The starting design is a nanobody of 125 residues, modelled against SdhE, an FAD assembly factor from Gammaproteobacteria. All structures here are predicted, and every verdict on binding is computed from them rather than measured.

Target sequence: MEPDSRTRWRCRRGMLENDWLLGQFLAQGYAQLDQEGRDAFERLLDYPDNVLLDVVMGRQTTVDDGIARLVPAIRAAAQAAPAP

Starting nanobody: EVQLLESGGGEVQPGGSLRLSCAASGFTFSGSIMSWYRQAPGKQREWVSTITDTGKALYAESVKGRFTISRDNAKNTLYLQMSSLRAEDTAVYYCAKLPGDITVVSQDGSNMDYWGQGTLVTVKP

The two are predicted to dock like this:
Amino acid sequence: MEPDSRTRWRCRRGMLENDWLLGQFLAQGYAQLDQEGRDAFERLLDYPDNVLLDVVMGRQTTVDDGIARLVPAIRAAAQAAPAP
Amino acid sequence: EVQLLESGGGEVQPGGSLRLSCAASGFTFSGSIMSWYRQAPGKQREWVSTITDTGKALYAESVKGRFTISRDNAKNTLYLQMSSLRAEDTAVYYCAKLPGDITVVSQDGSNMDYWGQGTLVTVKP
Repeated sequence: MEPDSRTRWRCRRGMLENDWLLGQFLAQGYAQLDQEGRDAFERLLDYPDNVLLDVVMGRQTTVDDGIARLVPAIRAAAQAAPAP
Repeated sequence: EVQLLESGGGEVQPGGSLRLSCAASGFTFSGSIMSWYRQAPGKQREWVSTITDTGKALYAESVKGRFTISRDNAKNTLYLQMSSLRAEDTAVYYCAKLPGDITVVSQDGSNMDYWGQGTLVTVKP
């Protein structure tokens, strides 16, 4: 399922690292999420920018299983594309 | 009001075991996410382990396979079973409560709302 315009807007946060990480995942991984994965993605987007980055990069640990399952896919999407 | 009281610390030989307890009161323990932190002399406080309200356990890499976190909701008690103890495990161990809507555990414990007074664990050299 492709992301809607609200989800795309929520992924443009004004922080370079997060915008790039989330943009790559929207392009390469989001469409394969089931409903539970999409719900978890919306909860990830609810984190403050610094927390979101730390969770994706492994510097902080989330107790949310849905978010934790997304982290490898988000990192993989970022690694598959050249950094800006 | 909210109170967390640790016990079970003491001196132990390397390779030994200890079980820490944290008695909790003043909040709905069964709905809480609880953590253990430790602080060695001259070092920053560091995260050790967390258990969720559903019983899912998370561990710092330095303690995986040696420490087991558990909870007994009927007794409002958090536990840390420590095995294969090493000199670097010497620290004051703290029980801590995560605020009700927080799902992320910080390394230094800055996002915890309540702390116990700590119990000292000393692993002899």

Residues are numbered sequentially along each chain, without an antibody scheme. The binder's CDR3 lies along a short target strand, with T103 and V105 pairing backbone to backbone with target V63 and T61. Between them, V104 rests against a largely nonpolar patch. From CDR2, T52 and L58 meet target V63, and K56 forms a salt bridge with target D65. Each variant is compared with the reference, the best design so far, which at first is the starting design.

The first swap is T52→N, replacing a threonine that leans on target V63. The predicted change in binding is a decrease. The variant has no reliable pose, so its contacts are unknown, but the more polar asparagine may be a poorer neighbour for valine.

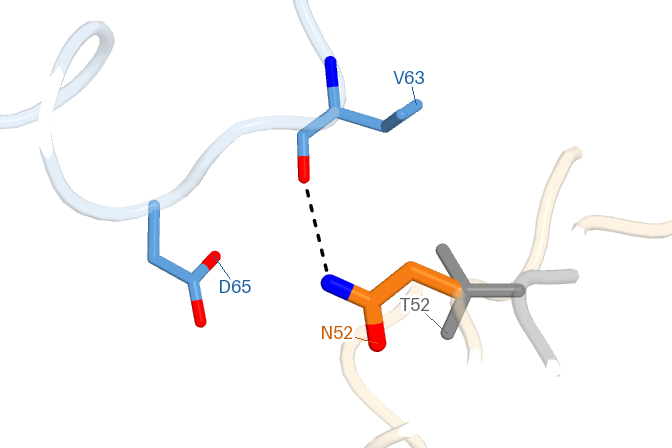
T52→N near target V63 and D65, with the old side chain in gray, the new one in orange and target residues in blue. In every panel, a dashed line is a polar contact in that particular model; the text follows the consensus of the predictions, so the two can differ.

V105→K alters the binder residue whose backbone pairs with target T61. Carrying it, the binder is expected to attach less firmly. Its placement is uncertain. Valine branches at the beta carbon and favors an extended backbone, so a flexible lysine may support the pairing less well.

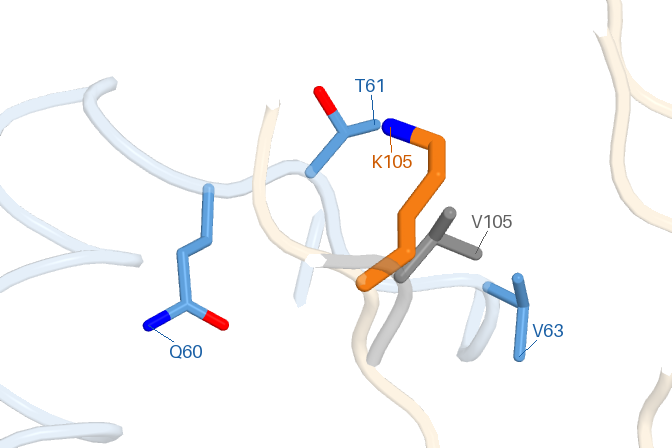
V105→K beside target Q60, T61 and V63.

V104→L lengthens the side chain nestled among target Y47, V51, V55, Q60 and T62. The swap appears detrimental to predicted binding. No dependable pose emerges; perhaps leucine, which branches farther from the backbone, has the wrong shape for this patch.

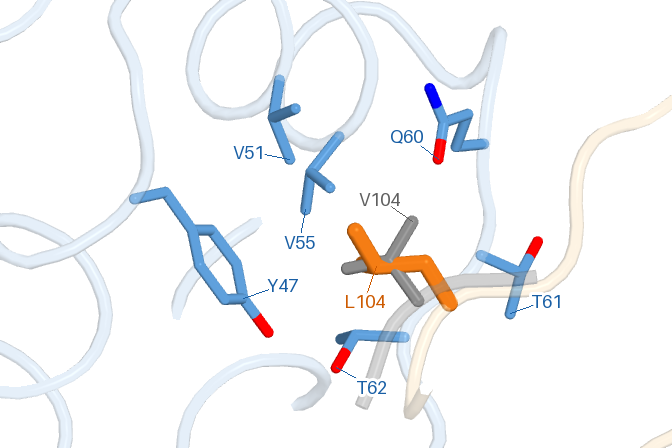
V104→L among target Y47, V51, V55, Q60 and T62.

S106→A removes the hydroxyl from a CDR3 serine that only grazes target Q60. The prediction: essentially no change in binding. The alanine cannot be placed with confidence, and the swap is not carried forward.

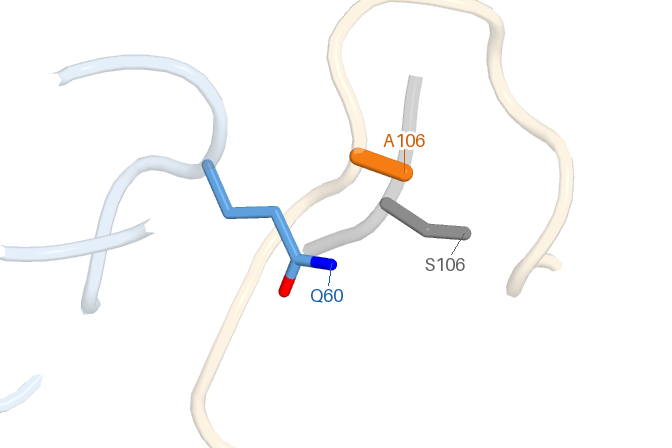
S106→A next to target Q60.

T103→Y replaces a threonine that hydrogen-bonds to target Y47, rests on V63, and makes backbone hydrogen bonds with T62 and V63. The computed effect is a loss of binding strength. The pose is unresolved, though a bulky ring could be hard to fit where the two backbones run so close.

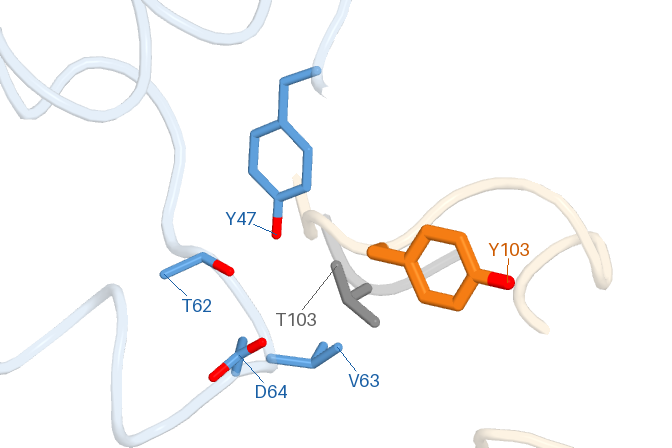
T103→Y with target Y47, T62, V63 and D64.

V105→T exchanges a methyl for a hydroxyl on the residue paired with target T61. With this swap, the binder is predicted to hold less firmly. There is no trustworthy pose to inspect. Threonine is also beta-branched, so branching alone seems insufficient; both swaps at this position suggest that valine's nonpolar character matters.

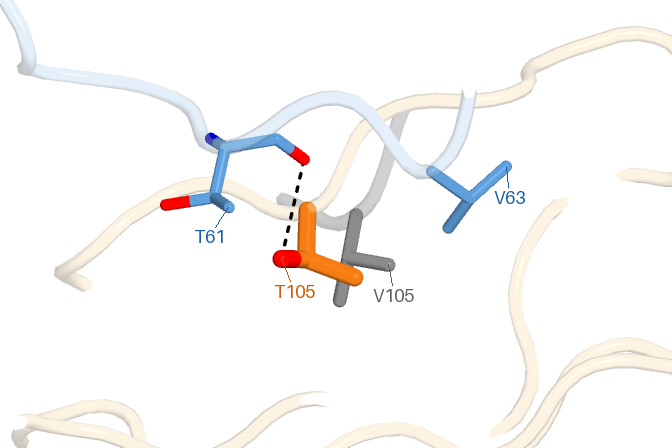
V105→T beside target T61 and V63.

T103→V makes the opposite exchange, hydroxyl for methyl, at the residue that hydrogen-bonds to target Y47. It appears harmful to modelled binding. The new contacts are uncertain, but valine keeps threonine's shape and cannot form a side-chain hydrogen bond, which points to that bond as useful.

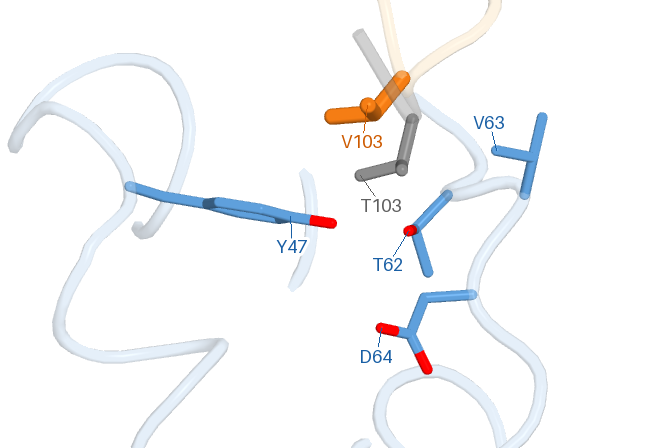
T103→V with target Y47, T62, V63 and D64.

V104→S puts a small polar residue where valine touches target Y47, V51, V55, Q60 and T62. The computed verdict: about the same binding. Serine gives up the packing and gains a hydrogen bond to target Q60, and the two changes plausibly cancel. The reference keeps its valine.

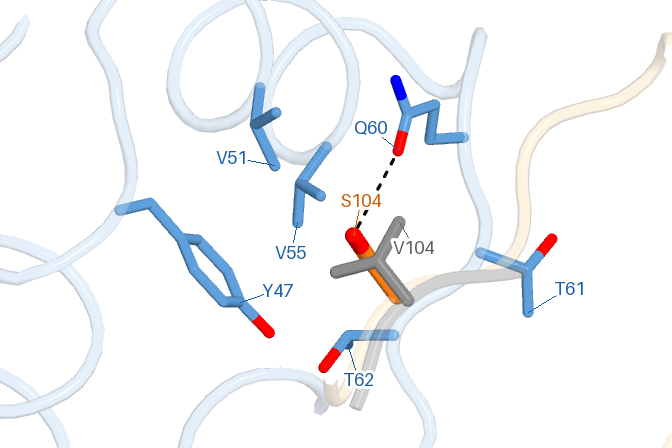
V104→S among target Y47, V51, V55, Q60 and T62.

M112→I changes a CDR3 residue that has no persistent contact with the target. Predicted binding decreases. No clear pose results, and the contacts do not explain the loss.

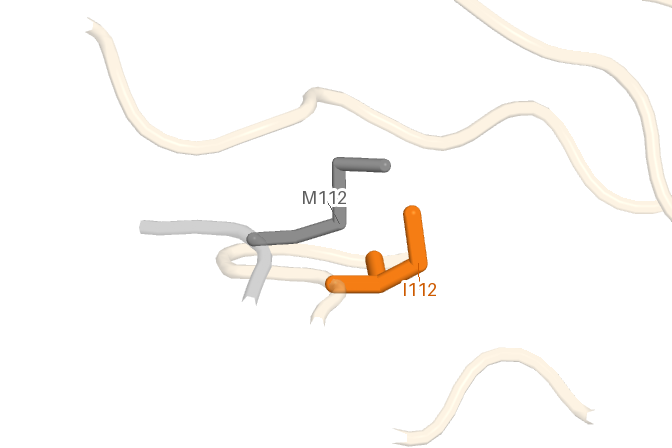
M112→I, with no target residue close enough to be drawn.

T50→F places an aromatic ring in CDR2, where threonine just brushes target V63. The binder carrying it is expected to attach more loosely. Its position on the target is unsettled, and crowding by the ring is one possible cause.

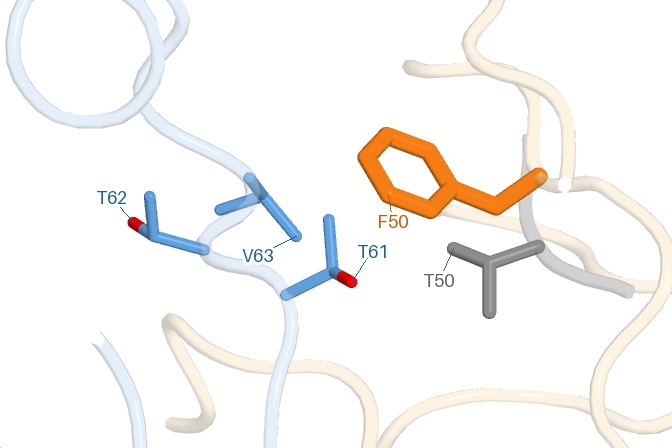
T50→F near target T61, T62 and V63.

V104→T introduces a hydroxyl while keeping the shape of the valine that lies against target Y47, V51, V55, Q60 and T62. The swap appears beneficial to predicted binding. Threonine retains all that packing and adds a hydrogen bond to target Q60, apparently combining the fit of valine with the polar contact of serine. This variant becomes the reference.

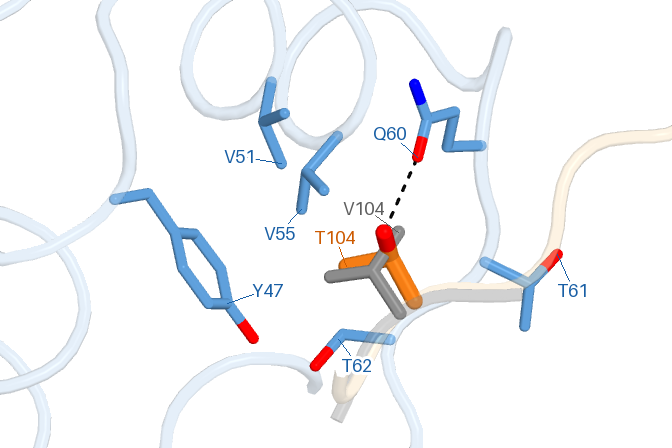
V104→T among target Y47, V51, V55, Q60 and T62.

T104→Y replaces that threonine, with its broad packing and its bond to target Q60, by a much larger residue. The prediction: no real change in binding. Tyrosine lies against target Y47, P48 and V51, leaving V55, Q60 and T62 behind. The ring's new packing may make up for what is lost. T104 stays in the reference.

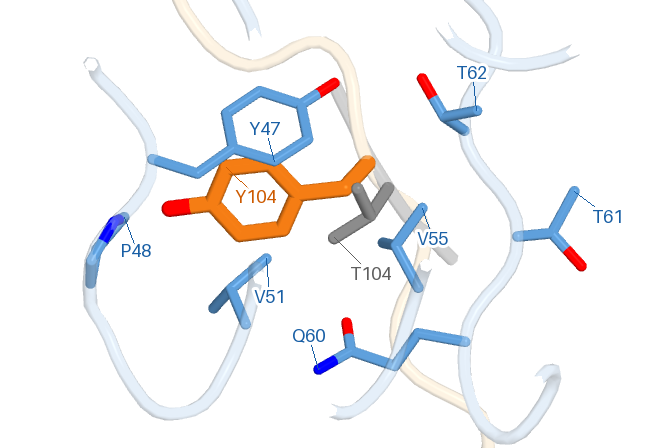
T104→Y with target Y47, P48, V51, V55, Q60 and T62.

S106→A is now made alongside T104, again replacing a serine in slight contact with target Q60. The predicted change in binding is an increase. Alanine settles against Q60, the same target residue to which binder T104 hydrogen-bonds. That bond may hold the glutamine where a methyl can pack on it, which would explain why this swap was neutral alongside V104. The reference now carries T104 and A106.

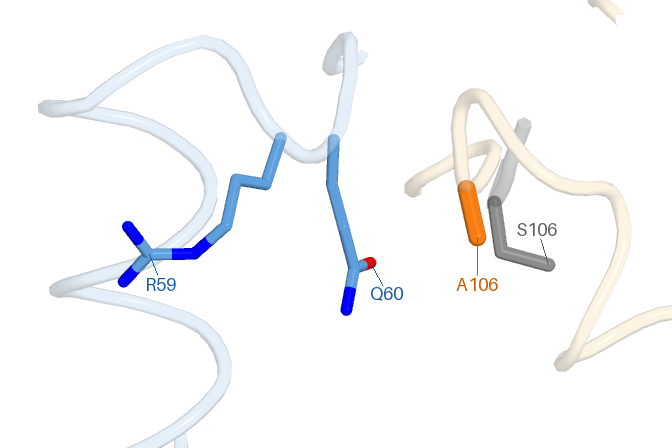
S106→A next to target R59 and Q60.

T103→I replaces a threonine that, in this reference, hydrogen-bonds to target Y47 and meets V63 through both packing and backbone pairing. Carrying isoleucine, the binder is predicted to grip less firmly. The V63 contacts survive and the side chain touches Y47, but the hydrogen bond to Y47 is gone, and binder A106 loses its packing against target Q60. Extra nonpolar surface seems a poor trade for these contacts.

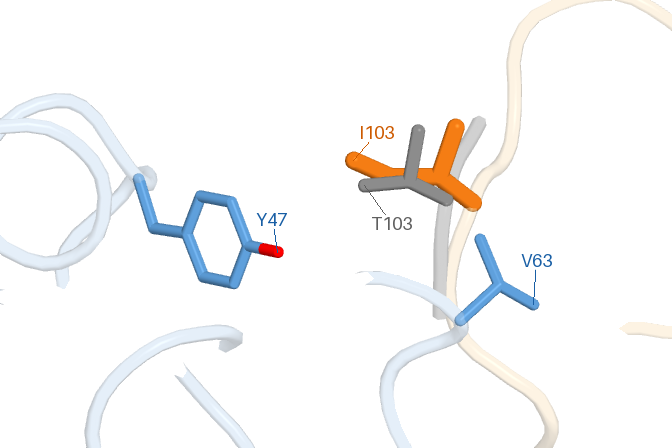
T103→I with target Y47 and V63.

T103→N offers an amide in place of the same threonine, bonded to target Y47 and resting on V63. It appears to benefit computed binding. Asparagine keeps the hydrogen bond and the V63 contacts, and it also packs against Y47. The likely advantage is that it gains packing, as isoleucine does, without surrendering the polar bond. N103 joins T104 and A106 in the reference.

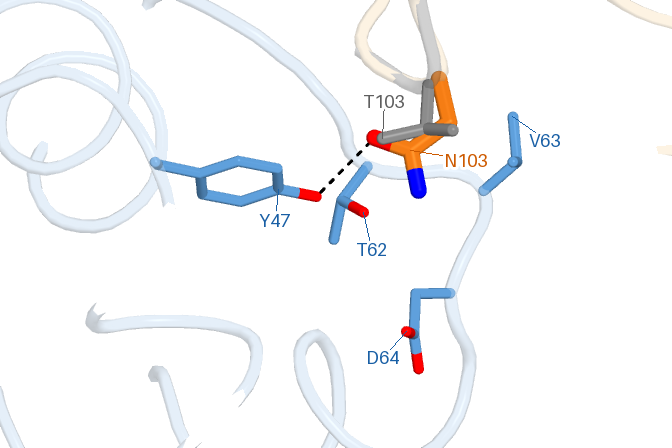
T103→N with target Y47, T62, V63 and D64.

T104→N makes the same exchange one position along, where threonine touches target Y47, V51, V55, Q60 and T62 and hydrogen-bonds to Q60. The prediction: a far worse binder. Asparagine keeps the hydrogen bond but packs only against V51. An amide probably covers this largely nonpolar patch poorly, however well it suits the neighbouring position.

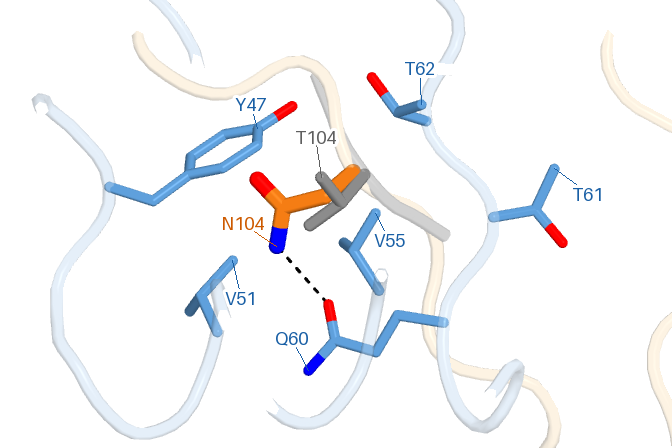
T104→N among target Y47, V51, V55, Q60 and T62.

K56→R changes the CDR2 lysine that lies against target D65, forms a salt bridge with it and, in this reference, hydrogen-bonds to the backbone of target V63. The computed change in binding is negligible. Arginine reproduces each contact, suggesting that either long, positive side chain can serve. The reference keeps K56.

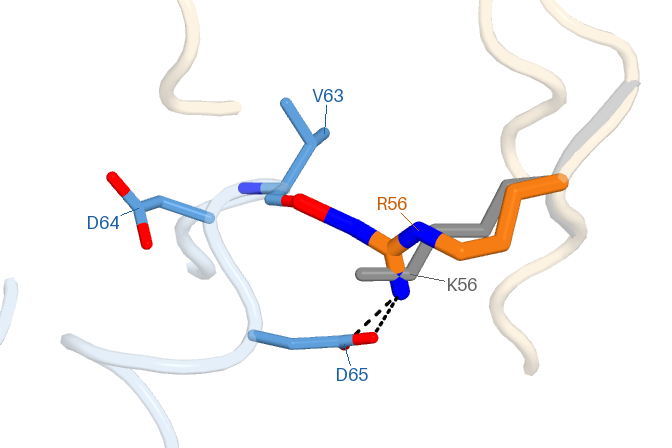
K56→R beside target V63, D64 and D65.

L58→G strips away a CDR2 side chain that presses on target V63. With glycine there, the binder is expected to attach less firmly. The position no longer makes a steady contact, and binder K56 loses its hydrogen bond to the V63 backbone. Leucine may therefore both cover the valine and help seat the rest of CDR2.

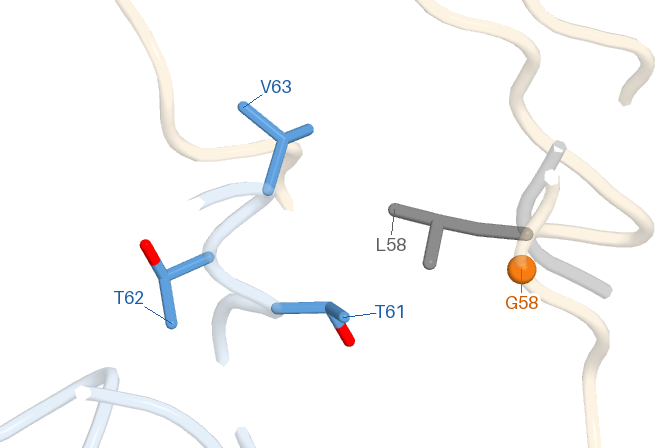
L58→G near target T61, T62 and V63.

T104→S removes a methyl from the threonine that spans the patch around target V51 and bonds to Q60. The swap appears strongly detrimental to predicted binding. Serine keeps the Q60 hydrogen bond but packs only against T62, so the methyl probably supports much of the fit. Serine earlier matched valine, which lacked the hydrogen bond; against threonine it loses packing and brings nothing new.

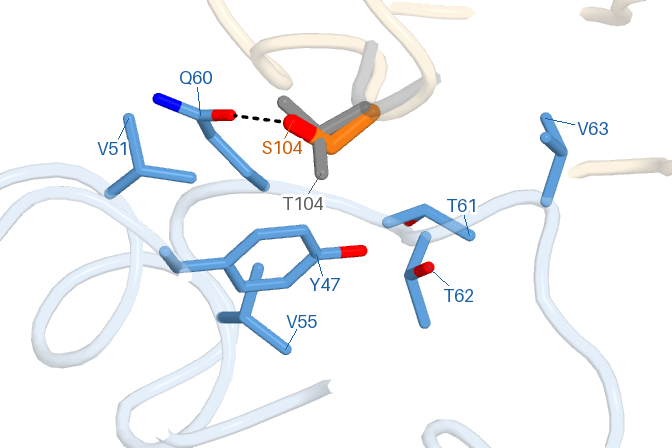
T104→S among target Y47, V51, V55, Q60 and T62.

The best design overall carries T103→N, V104→T and S106→A. It is predicted to bind far better than the starting design, with moderate confidence in the modelled interface.

Final nanobody: EVQLLESGGGEVQPGGSLRLSCAASGFTFSGSIMSWYRQAPGKQREWVSTITDTGKALYAESVKGRFTISRDNAKNTLYLQMSSLRAEDTAVYYCAKLPGDINTVAQDGSNMDYWGQGTLVTVKP

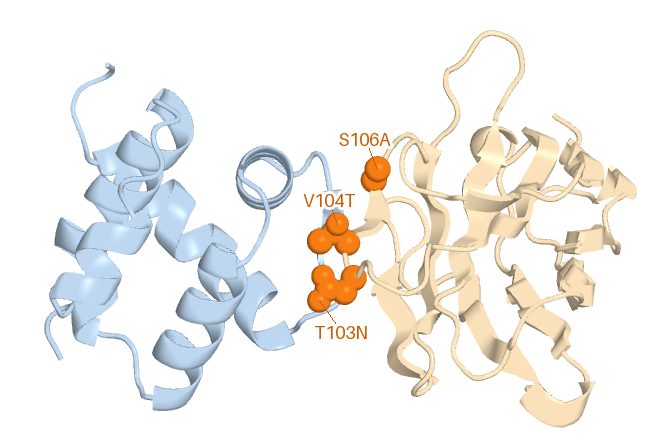
The whole final complex, with the target in pale blue, the binder in pale orange and the side chains that differ from the start as orange spheres.

The predictions favor a binder whose CDR3 pairs backbone to backbone along the target: N103 with target V63, V105 with T61, and Q107 with R59. Binder Q107, never varied, also rests against R59 and hydrogen-bonds to T61. Position 103 does best with a modest polar side chain that both bonds to and packs against target Y47, as asparagine does. Position 104 favors threonine, which covers the patch around target V51 and V55 while bonding to Q60. Valine is the best residue tried at 105, and alanine helps at 106 once T104 is present. In CDR2, the models favor T52 and L58 against target V63, with lysine or arginine at 56 facing target D65.

The same predictions argue against purely nonpolar or aromatic residues at binder position 103, against leucine, serine or asparagine in preference to threonine at 104, and against polar residues at 105. They also disfavor phenylalanine at 50, asparagine at 52, glycine at 58 and isoleucine at 112. At the centre of this interface, they reward compact side chains that pack and hydrogen-bond at once.